The target is a putative N-acetylmannosaminyltransferase from Bacteroidota.

Target sequence: MLTKVKVVDTWVTTAPYKDYISEILELAAARKSSYVCCANVHMLMEAYQKPAFKQVVNRADIVTPDGRPLSILMNLQYKLKQERACGMDLFPDILRDAGKRGLSVFFYGSTNEVLAAITQKAKAEFAGLRIAGSYSPPFRRLTAEEDKQVVKMINGSGAHLVFVSLGCPKQEKWMYEHKGVIHGCMLGLGQAFLTYAGLEKRLPKWARDLSLEWAYRLYLEPGRLWKRYLVGNSKFLWLAGRSLVLQKNLK

Starting nanobody, numbered sequentially along the chain: EVQLVESGGGVVQPGGSLRLSCAASGFTISEGNMYWYRQAAGIERELIASIFLGGSTFYVDSVKGRFTISRDNSENTMYLQMNSLRAEDTGLYYCAAQVNRKDRPGGLYWGQGTLVTVSS

Co-folded model of the target and the binder:
Amino acid sequence: MLTKVKVVDTWVTTAPYKDYISEILELAAARKSSYVCCANVHMLMEAYQKPAFKQVVNRADIVTPDGRPLSILMNLQYKLKQERACGMDLFPDILRDAGKRGLSVFFYGSTNEVLAAITQKAKAEFAGLRIAGSYSPPFRRLTAEEDKQVVKMINGSGAHLVFVSLGCPKQEKWMYEHKGVIHGCMLGLGQAFLTYAGLEKRLPKWARDLSLEWAYRLYLEPGRLWKRYLVGNSKFLWLAGRSLVLQKNLK
Amino acid sequence: EVQLVESGGGVVQPGGSLRLSCAASGFTISEGNMYWYRQAAGIERELIASIFLGGSTFYVDSVKGRFTISRDNSENTMYLQMNSLRAEDTGLYYCAAQVNRKDRPGGLYWGQGTLVTVSS
Repeated sequence: MLTKVKVVDTWVTTAPYKDYISEILELAAARKSSYVCCANVHMLMEAYQKPAFKQVVNRADIVTPDGRPLSILMNLQYKLKQERACGMDLFPDILRDAGKRGLSVFFYGSTNEVLAAITQKAKAEFAGLRIAGSYSPPFRRLTAEEDKQVVKMINGSGAHLVFVSLGCPKQEKWMYEHKGVIHGCMLGLGQAFLTYAGLEKRLPKWARDLSLEWAYRLYLEPGRLWKRYLVGNSKFLWLAGRSLVLQKNLK
Repeated sequence: EVQLVESGGGVVQPGGSLRLSCAASGFTISEGNMYWYRQAAGIERELIASIFLGGSTFYVDSVKGRFTISRDNSENTMYLQMNSLRAEDTGLYYCAAQVNRKDRPGGLYWGQGTLVTVSS
């Protein structure tokens, strides 16, 4: 079990990048009902503001530092050398290693177009990968009976890994609600489906390492994202500074 | 226009076999997930079999080992081979498809259904 440290109001897993993948694959191989959250600033601020969502994130088996602002804060606050472990990198790396270990995968969420694209790409890239199935649910809350049918589909498929793309916070809430019910390791990947499919371009590694990905996404989708980034980042920076000051004073 | 037309239903003795067909038009069946649902009198439709975008299949426990879902891309037709039929398999069988449409993402298109009766 990997160590967690408190960042703002959530418990985030600290580990070398490869250890996230190894632990995820061990949980999946054991068919342990478990879930992984890829935490960014938005998720931390949502958890800070909403106690019910904080519980969802803090009960996750693994919470990866999905962005450079989070990994930088962890390094400053705890004197770590924490690397970023974002969903966009984790997704293809886990698919590769799942294929090598003979583990099966299920894709849940998104649209049929995206699911077809990621299925085709994964089969072409990772020989031996078993794709147990996929499902794109309707744009509404499922009824209890519809949810039972989805659970039967996923469990009956024999999938070890369930990749979820419903968007934050819906996907994290969905995984929380299905812990103990779905017999595999669930991962909330959000936009990683689109990036892997080639339907949304990703910044070069140097730009990602300089924490420029948020600016690039704002450039691509300014009307949808500007309020979230502007307000969320300002509050995060204030809370991060407060956390560093309070932690130093309590030593 | 997306259209699904089921056929092959009928009356059969317990232990018998039937093959249901679902002819599709308005889309290519290899581009979406396809499903078979069953509705017995007085209950909700239930998913019984799936064939996914990558060719993988799923069956509920009550039909696993007896039913086989398949598709023939040259005929744009999905099939359900039903063997070792039981009285509890009696019902109206629907095919369904998830087809990528901007006005209906994630929704299902349904056929009209074909009746299967298993009785001695």

All structures and binding outcomes here are computed predictions, not laboratory measurements.

What does Ser56Val do in the nanobody's CDR2 loop? The starting design, our first parent sequence, has no reliable placement on the target, so Ser56 has no assignable partners. The mutant ranks lower. It is no more clearly placed, and contacts cannot explain the drop.

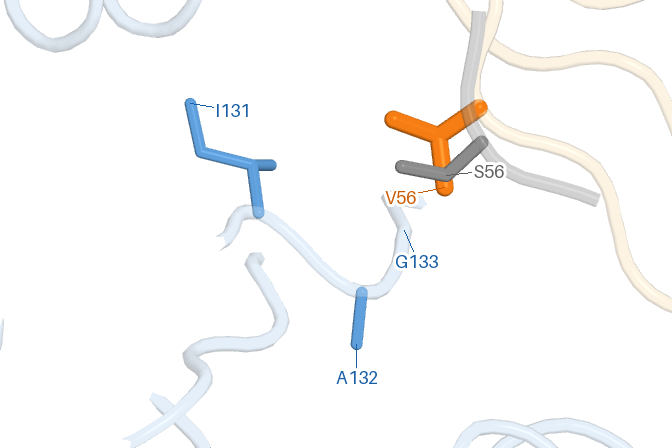
Ser56Val, with the old side chain gray, the new one orange, and target residues Ile131, Ala132 and Gly133 blue. In every panel, a dashed line is a polar contact in that particular model; the discussion ignores those that don't recur across predictions.

How about changing all three loops with Asn33Gly, Phe52Glu and Pro105Ala? None of the original residues has defined contacts. Predicted binding is weaker. The position on the target remains uncertain, and no single substitution can be blamed.

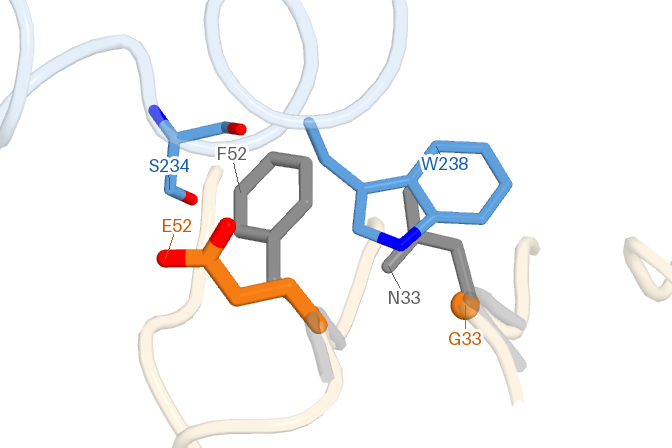
Phe52Glu and Asn33Gly, overlaid near target Ser234 and Trp238.

Does the combination of Asn33Thr, Phe52Leu and Gly106Lys make a difference? It also replaces a residue in each loop, again without known partners. This mutant is predicted to bind worse. Leucine keeps position 52 hydrophobic, but there is no trustworthy complex to interpret.

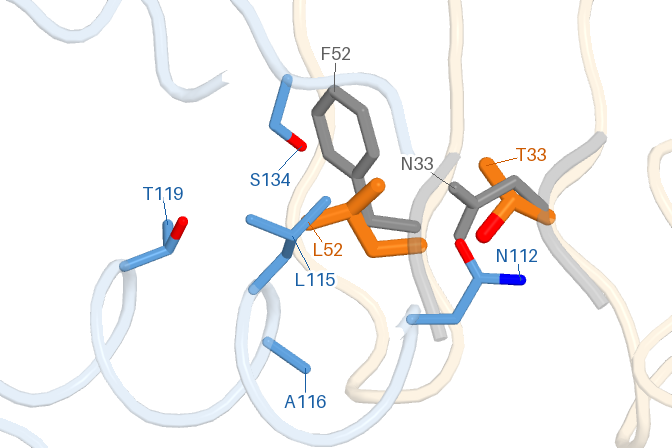
Phe52Leu and Asn33Thr, overlaid near target Asn112, Leu115, Thr119 and Ser134.

What if Phe52Ser and Phe58Asn make CDR2 more polar? Neither ring can be located on the target in the parent sequence. The pair ranks lower. Losing hydrophobic surface may be the cost, though the docking is too uncertain to tell.

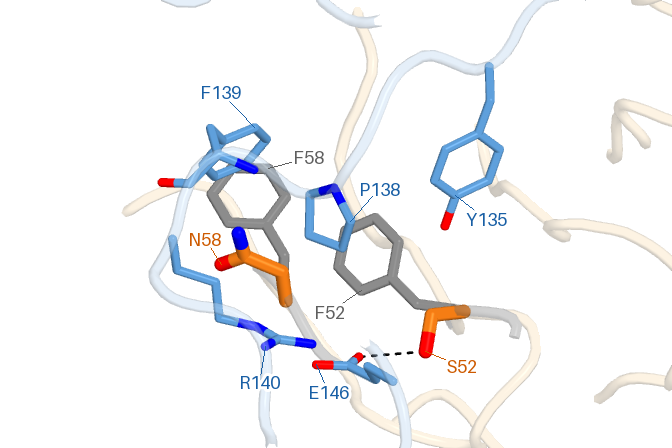
Phe52Ser and Phe58Asn, overlaid near target Tyr135, Pro138 and Phe139.

What comes of Ser50Gly in CDR2 with Asp103Lys and Arg104Gly in CDR3? The old residues have no established contacts. The modelled interaction gets stronger, and this mutant becomes the parent sequence. The nanobody now settles on a definite site, yet none of the new residues consistently touches it. The effect may be indirect, through loop shape or charge.

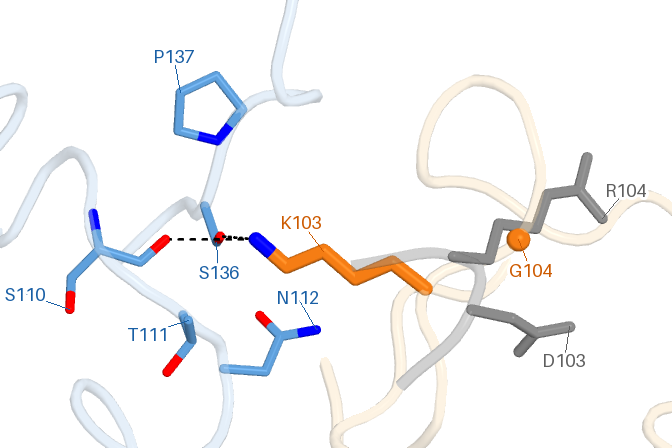
Asp103Lys and Arg104Gly, overlaid near target Ser110, Asn112 and Pro137.

How do Gly54Ala in CDR2 and Leu108Met in CDR3 fare? The Gly54 backbone hydrogen-bonds to target Lys123, while Leu108 has no regular partner. The mutant ranks higher and takes over as the parent sequence. Ala54 keeps the bond and rests against target Ile131, and binder Ser56 now nestles against target Ala132. Met108 makes no lasting contact, so alanine's added methyl is the likelier cause, though it is not tested alone.

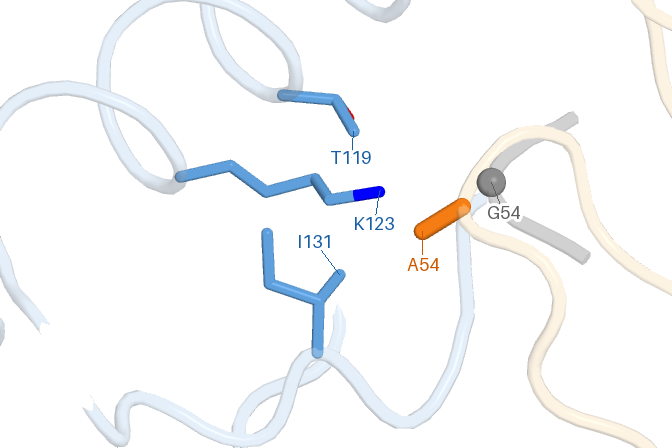
Gly54Ala with target Thr119, Lys123 and Ile131.

What happens with Tyr35Asn in CDR1? The tyrosine lies against target Met153. Predicted binding is much weaker. Asparagine only grazes that methionine, and binder Ser56 loses its packing against target Ala132. Binder Tyr37 and Phe52 pick up target Gln149 and Ser157, respectively. The large ring probably helps seat the surrounding interface in a way a short polar group cannot.

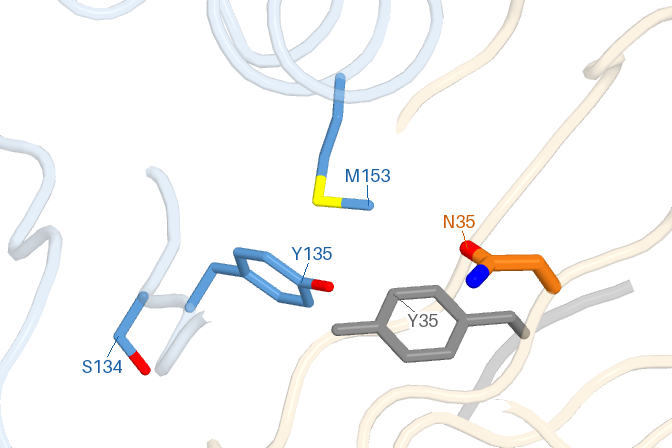
Tyr35Asn with target Ser134, Tyr135 and Met153.

What does one added hydroxyl do in Phe58Tyr? This CDR2 ring sits against target Met153, Gly156 and Ser157. The mutant ranks far lower. It no longer docks reliably, suggesting that this spot lacks either room or a hydrogen-bond partner for the hydroxyl.

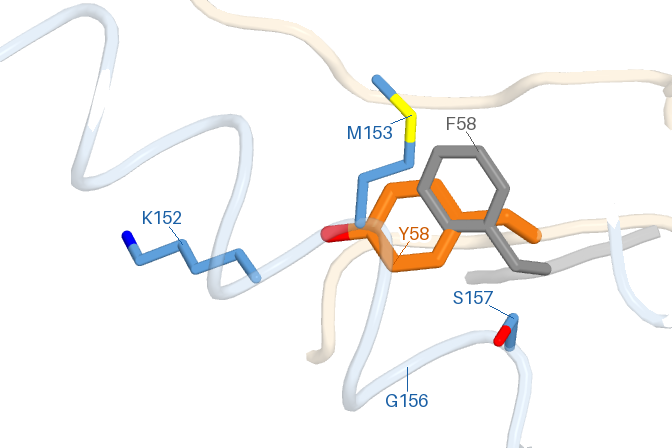
Phe58Tyr with target Lys152, Met153, Gly156 and Ser157.

And Phe52Glu on its own? Binder Phe52 covers target Phe106, Ala132, Gly133, Ser134 and Met153. The substitution is predicted to impair binding severely. No dependable placement remains, plausibly because a charged carboxylate is costly to bury on this largely nonpolar patch.

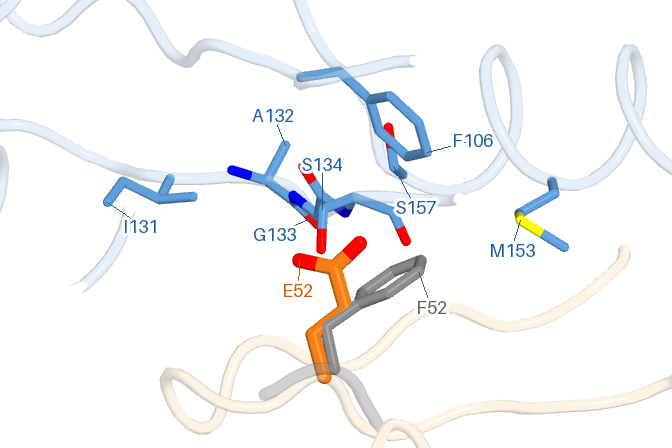
Phe52Glu, overlaid near target Phe106, Gly133, Ser134 and Met153.

Where do Asn33Glu, Tyr59Ser and Gly106Tyr lead? Binder Asn33 hydrogen-bonds to the backbone of target Ser134, Tyr59 in CDR2 brushes target Gly156, and binder Gly106 pairs backbone to backbone with target Ser136. The modelled interaction gets far weaker. The complex becomes ill-defined. Larger side chains at 33 and 106 might disrupt those close bonds, but the three effects cannot be separated.

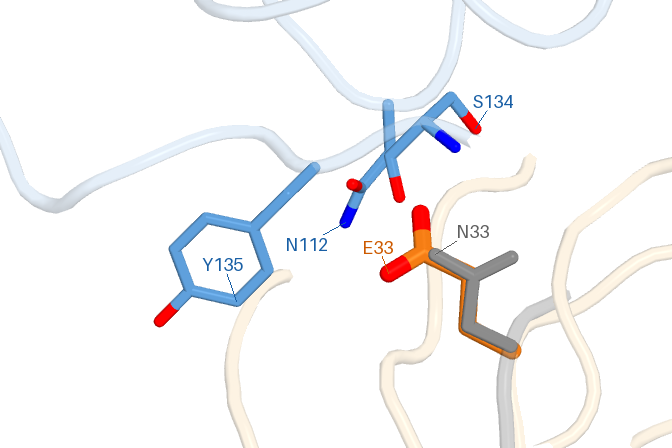
Asn33Glu, overlaid near target Asn112, Ser134 and Tyr135.

What about Asn33Asp, Phe52Met and Ser56Pro? Asn33 bonds to target Ser134, Phe52 occupies its nonpolar patch, and Ser56 hydrogen-bonds to the backbone of target Ile131 and Ala132. This mutant is predicted to bind much worse. Its placement is unresolved. Aspartate lacks the amide's hydrogen-bond donor, methionine the ring and proline the hydroxyl, and any of these losses could matter.

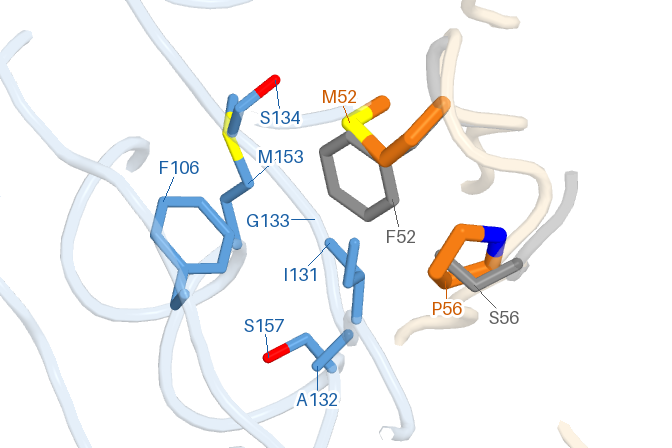
Phe52Met and Ser56Pro, overlaid near target Phe106, Ile131, Ala132 and Met153.

What does Gly50Ser, a return to the starting residue, do? Gly50 has no persistent contact with the target. The mutant ranks far higher and becomes the parent sequence. Ser50 has none either, but binder Asn33 gains another hydrogen bond to target Ser134, Phe58 reaches target Lys152, and the Gly106 backbone bonds to target Asn112. Meanwhile, Tyr35 releases target Met153, and Phe52 releases target Ala132.

Serine, being less flexible than glycine, may steady the base of CDR2. The result also suggests that the earlier gain alongside Ser50Gly comes from Asp103Lys, Arg104Gly or both.

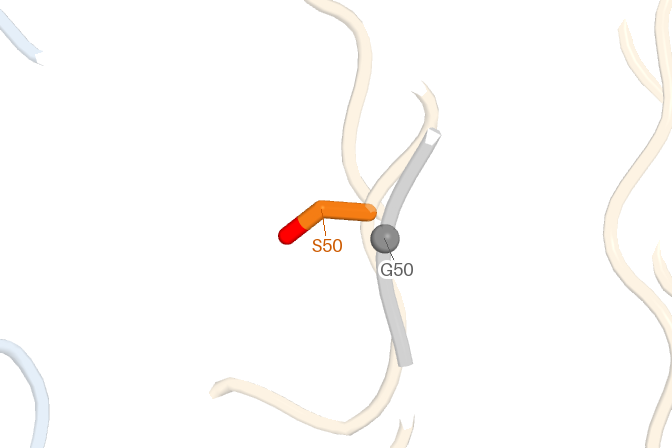
Gly50Ser, with no target residue near enough to draw.

How does CDR1 respond to Asn33Pro? Asn33 now hydrogen-bonds to both the backbone and side chain of target Ser134. Predicted binding is far weaker. The nanobody loses its defined position, probably because proline cannot supply those bonds and also constrains the loop.

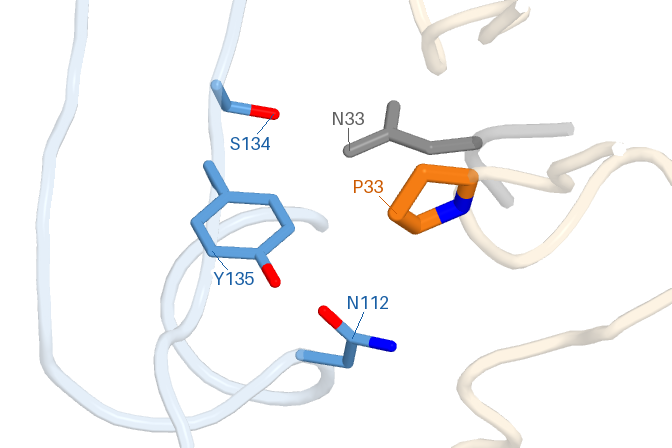
Asn33Pro with target Asn112, Ser134 and Tyr135.

What is the effect of Tyr35Asp with Pro105Glu? Binder Tyr35 leans on target Tyr135, and Pro105 in CDR3 on target Phe139. Together the substitutions are predicted to impair binding greatly. No clear arrangement emerges. Acidic groups likely make poor partners for these aromatic rings, though the share of each is unknown.

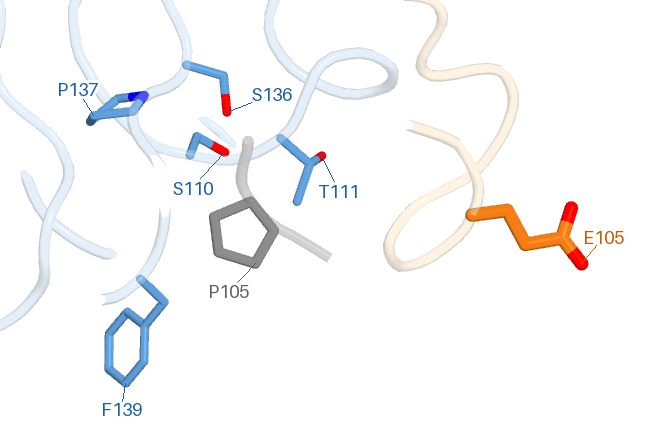
Pro105Glu, overlaid near target Ser136, Pro137 and Phe139.

What if Ser56Ala and Gln98Ile trade polar groups for hydrocarbon? Ser56 bonds to the backbone of target Ile131 and Ala132, while Gln98 in CDR3 lies along target Tyr135 and bonds to the backbone of target Ser136. The mutant ranks lower. It docks elsewhere, with Ile98 against target Thr3, Val5 and Leu80, and Ala56 just reaching target Pro16 and Asp19. The lost side-chain hydrogen bonds may help specify the parent's site.

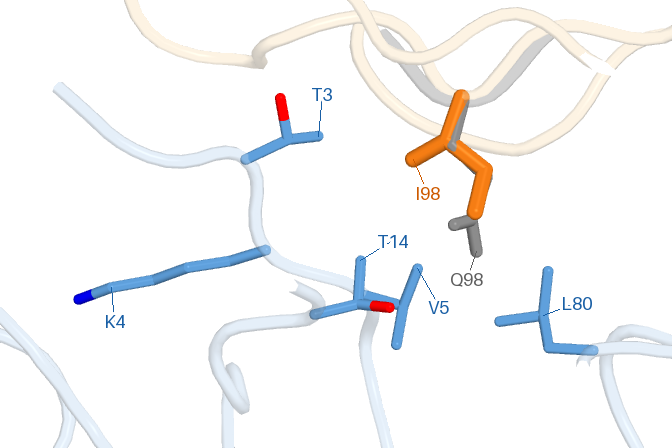
Gln98Ile, overlaid near target Thr3, Val5 and Leu80.

How does a positive charge fare in Phe52Lys? The ring contacts target Phe106, Gly133, Ser134 and Met153. The modelled interaction gets much weaker. As with glutamate, the docking becomes unreliable, suggesting that this patch prefers a nonpolar ring to either charge.

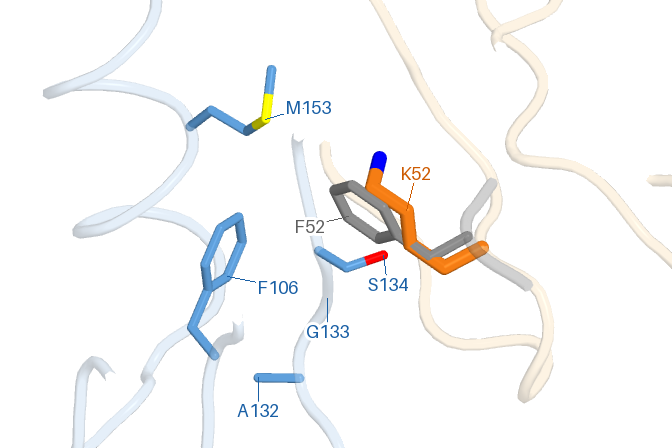
Phe52Lys, overlaid near target Phe106, Gly133, Ser134 and Met153.

The best design overall is the Gly50Ser mutant. It differs from the start by Gly54Ala, Asp103Lys, Arg104Gly and Leu108Met, ranks far higher, and has a confidently predicted interface.

Its sequence: EVQLVESGGGVVQPGGSLRLSCAASGFTISEGNMYWYRQAAGIERELIASIFLAGSTFYVDSVKGRFTISRDNSENTMYLQMNSLRAEDTGLYYCAAQVNRKKGPGGMYWGQGTLVTVSS

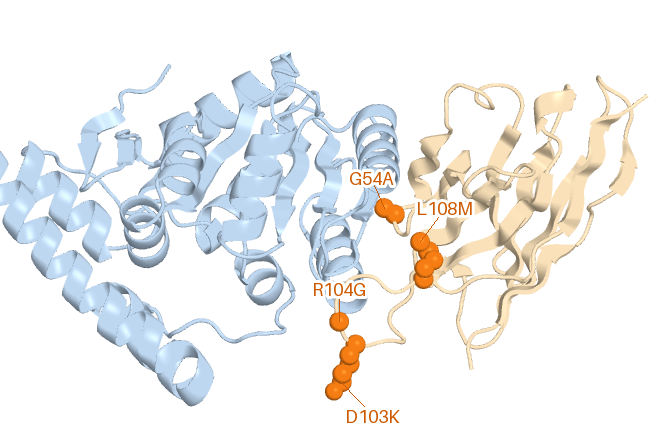
The whole complex, with the target pale blue, the nanobody pale orange, and side chains that differ from the start as orange spheres.

The predictions favor a binder that hydrogen-bonds along the target from Ile131 to Pro137 and covers the nonpolar surfaces on either side. On the binder, that means neutral polar side chains at Asn33, Ser56 and Gln98, all reaching target backbone. The CDR3 backbone adds bonds from Val99 to target Asn112 and from Gly106 to target Asn112, Ser136 and Pro137.

For packing, they favor phenylalanine at binder positions 52 and 58, both against target Met153, with Tyr35 against target Tyr135 and Pro105 against target Phe139. A small hydrophobic residue at 54 appears to suit target Ile131. Binder Leu53 meets target Ala116 and Thr119, and binder Asn100 meets target Glu113, though no mutant probes either. Behind the interface, serine is preferred to glycine at 50, and Lys103 with Gly104 is worth keeping as a pair.

The clearest things to avoid are charge at 52, an added hydroxyl at 58, proline at 33 and a short polar residue at 35. Combined substitutions also argue against stripping the hydrogen-bonding groups from 56 and 98.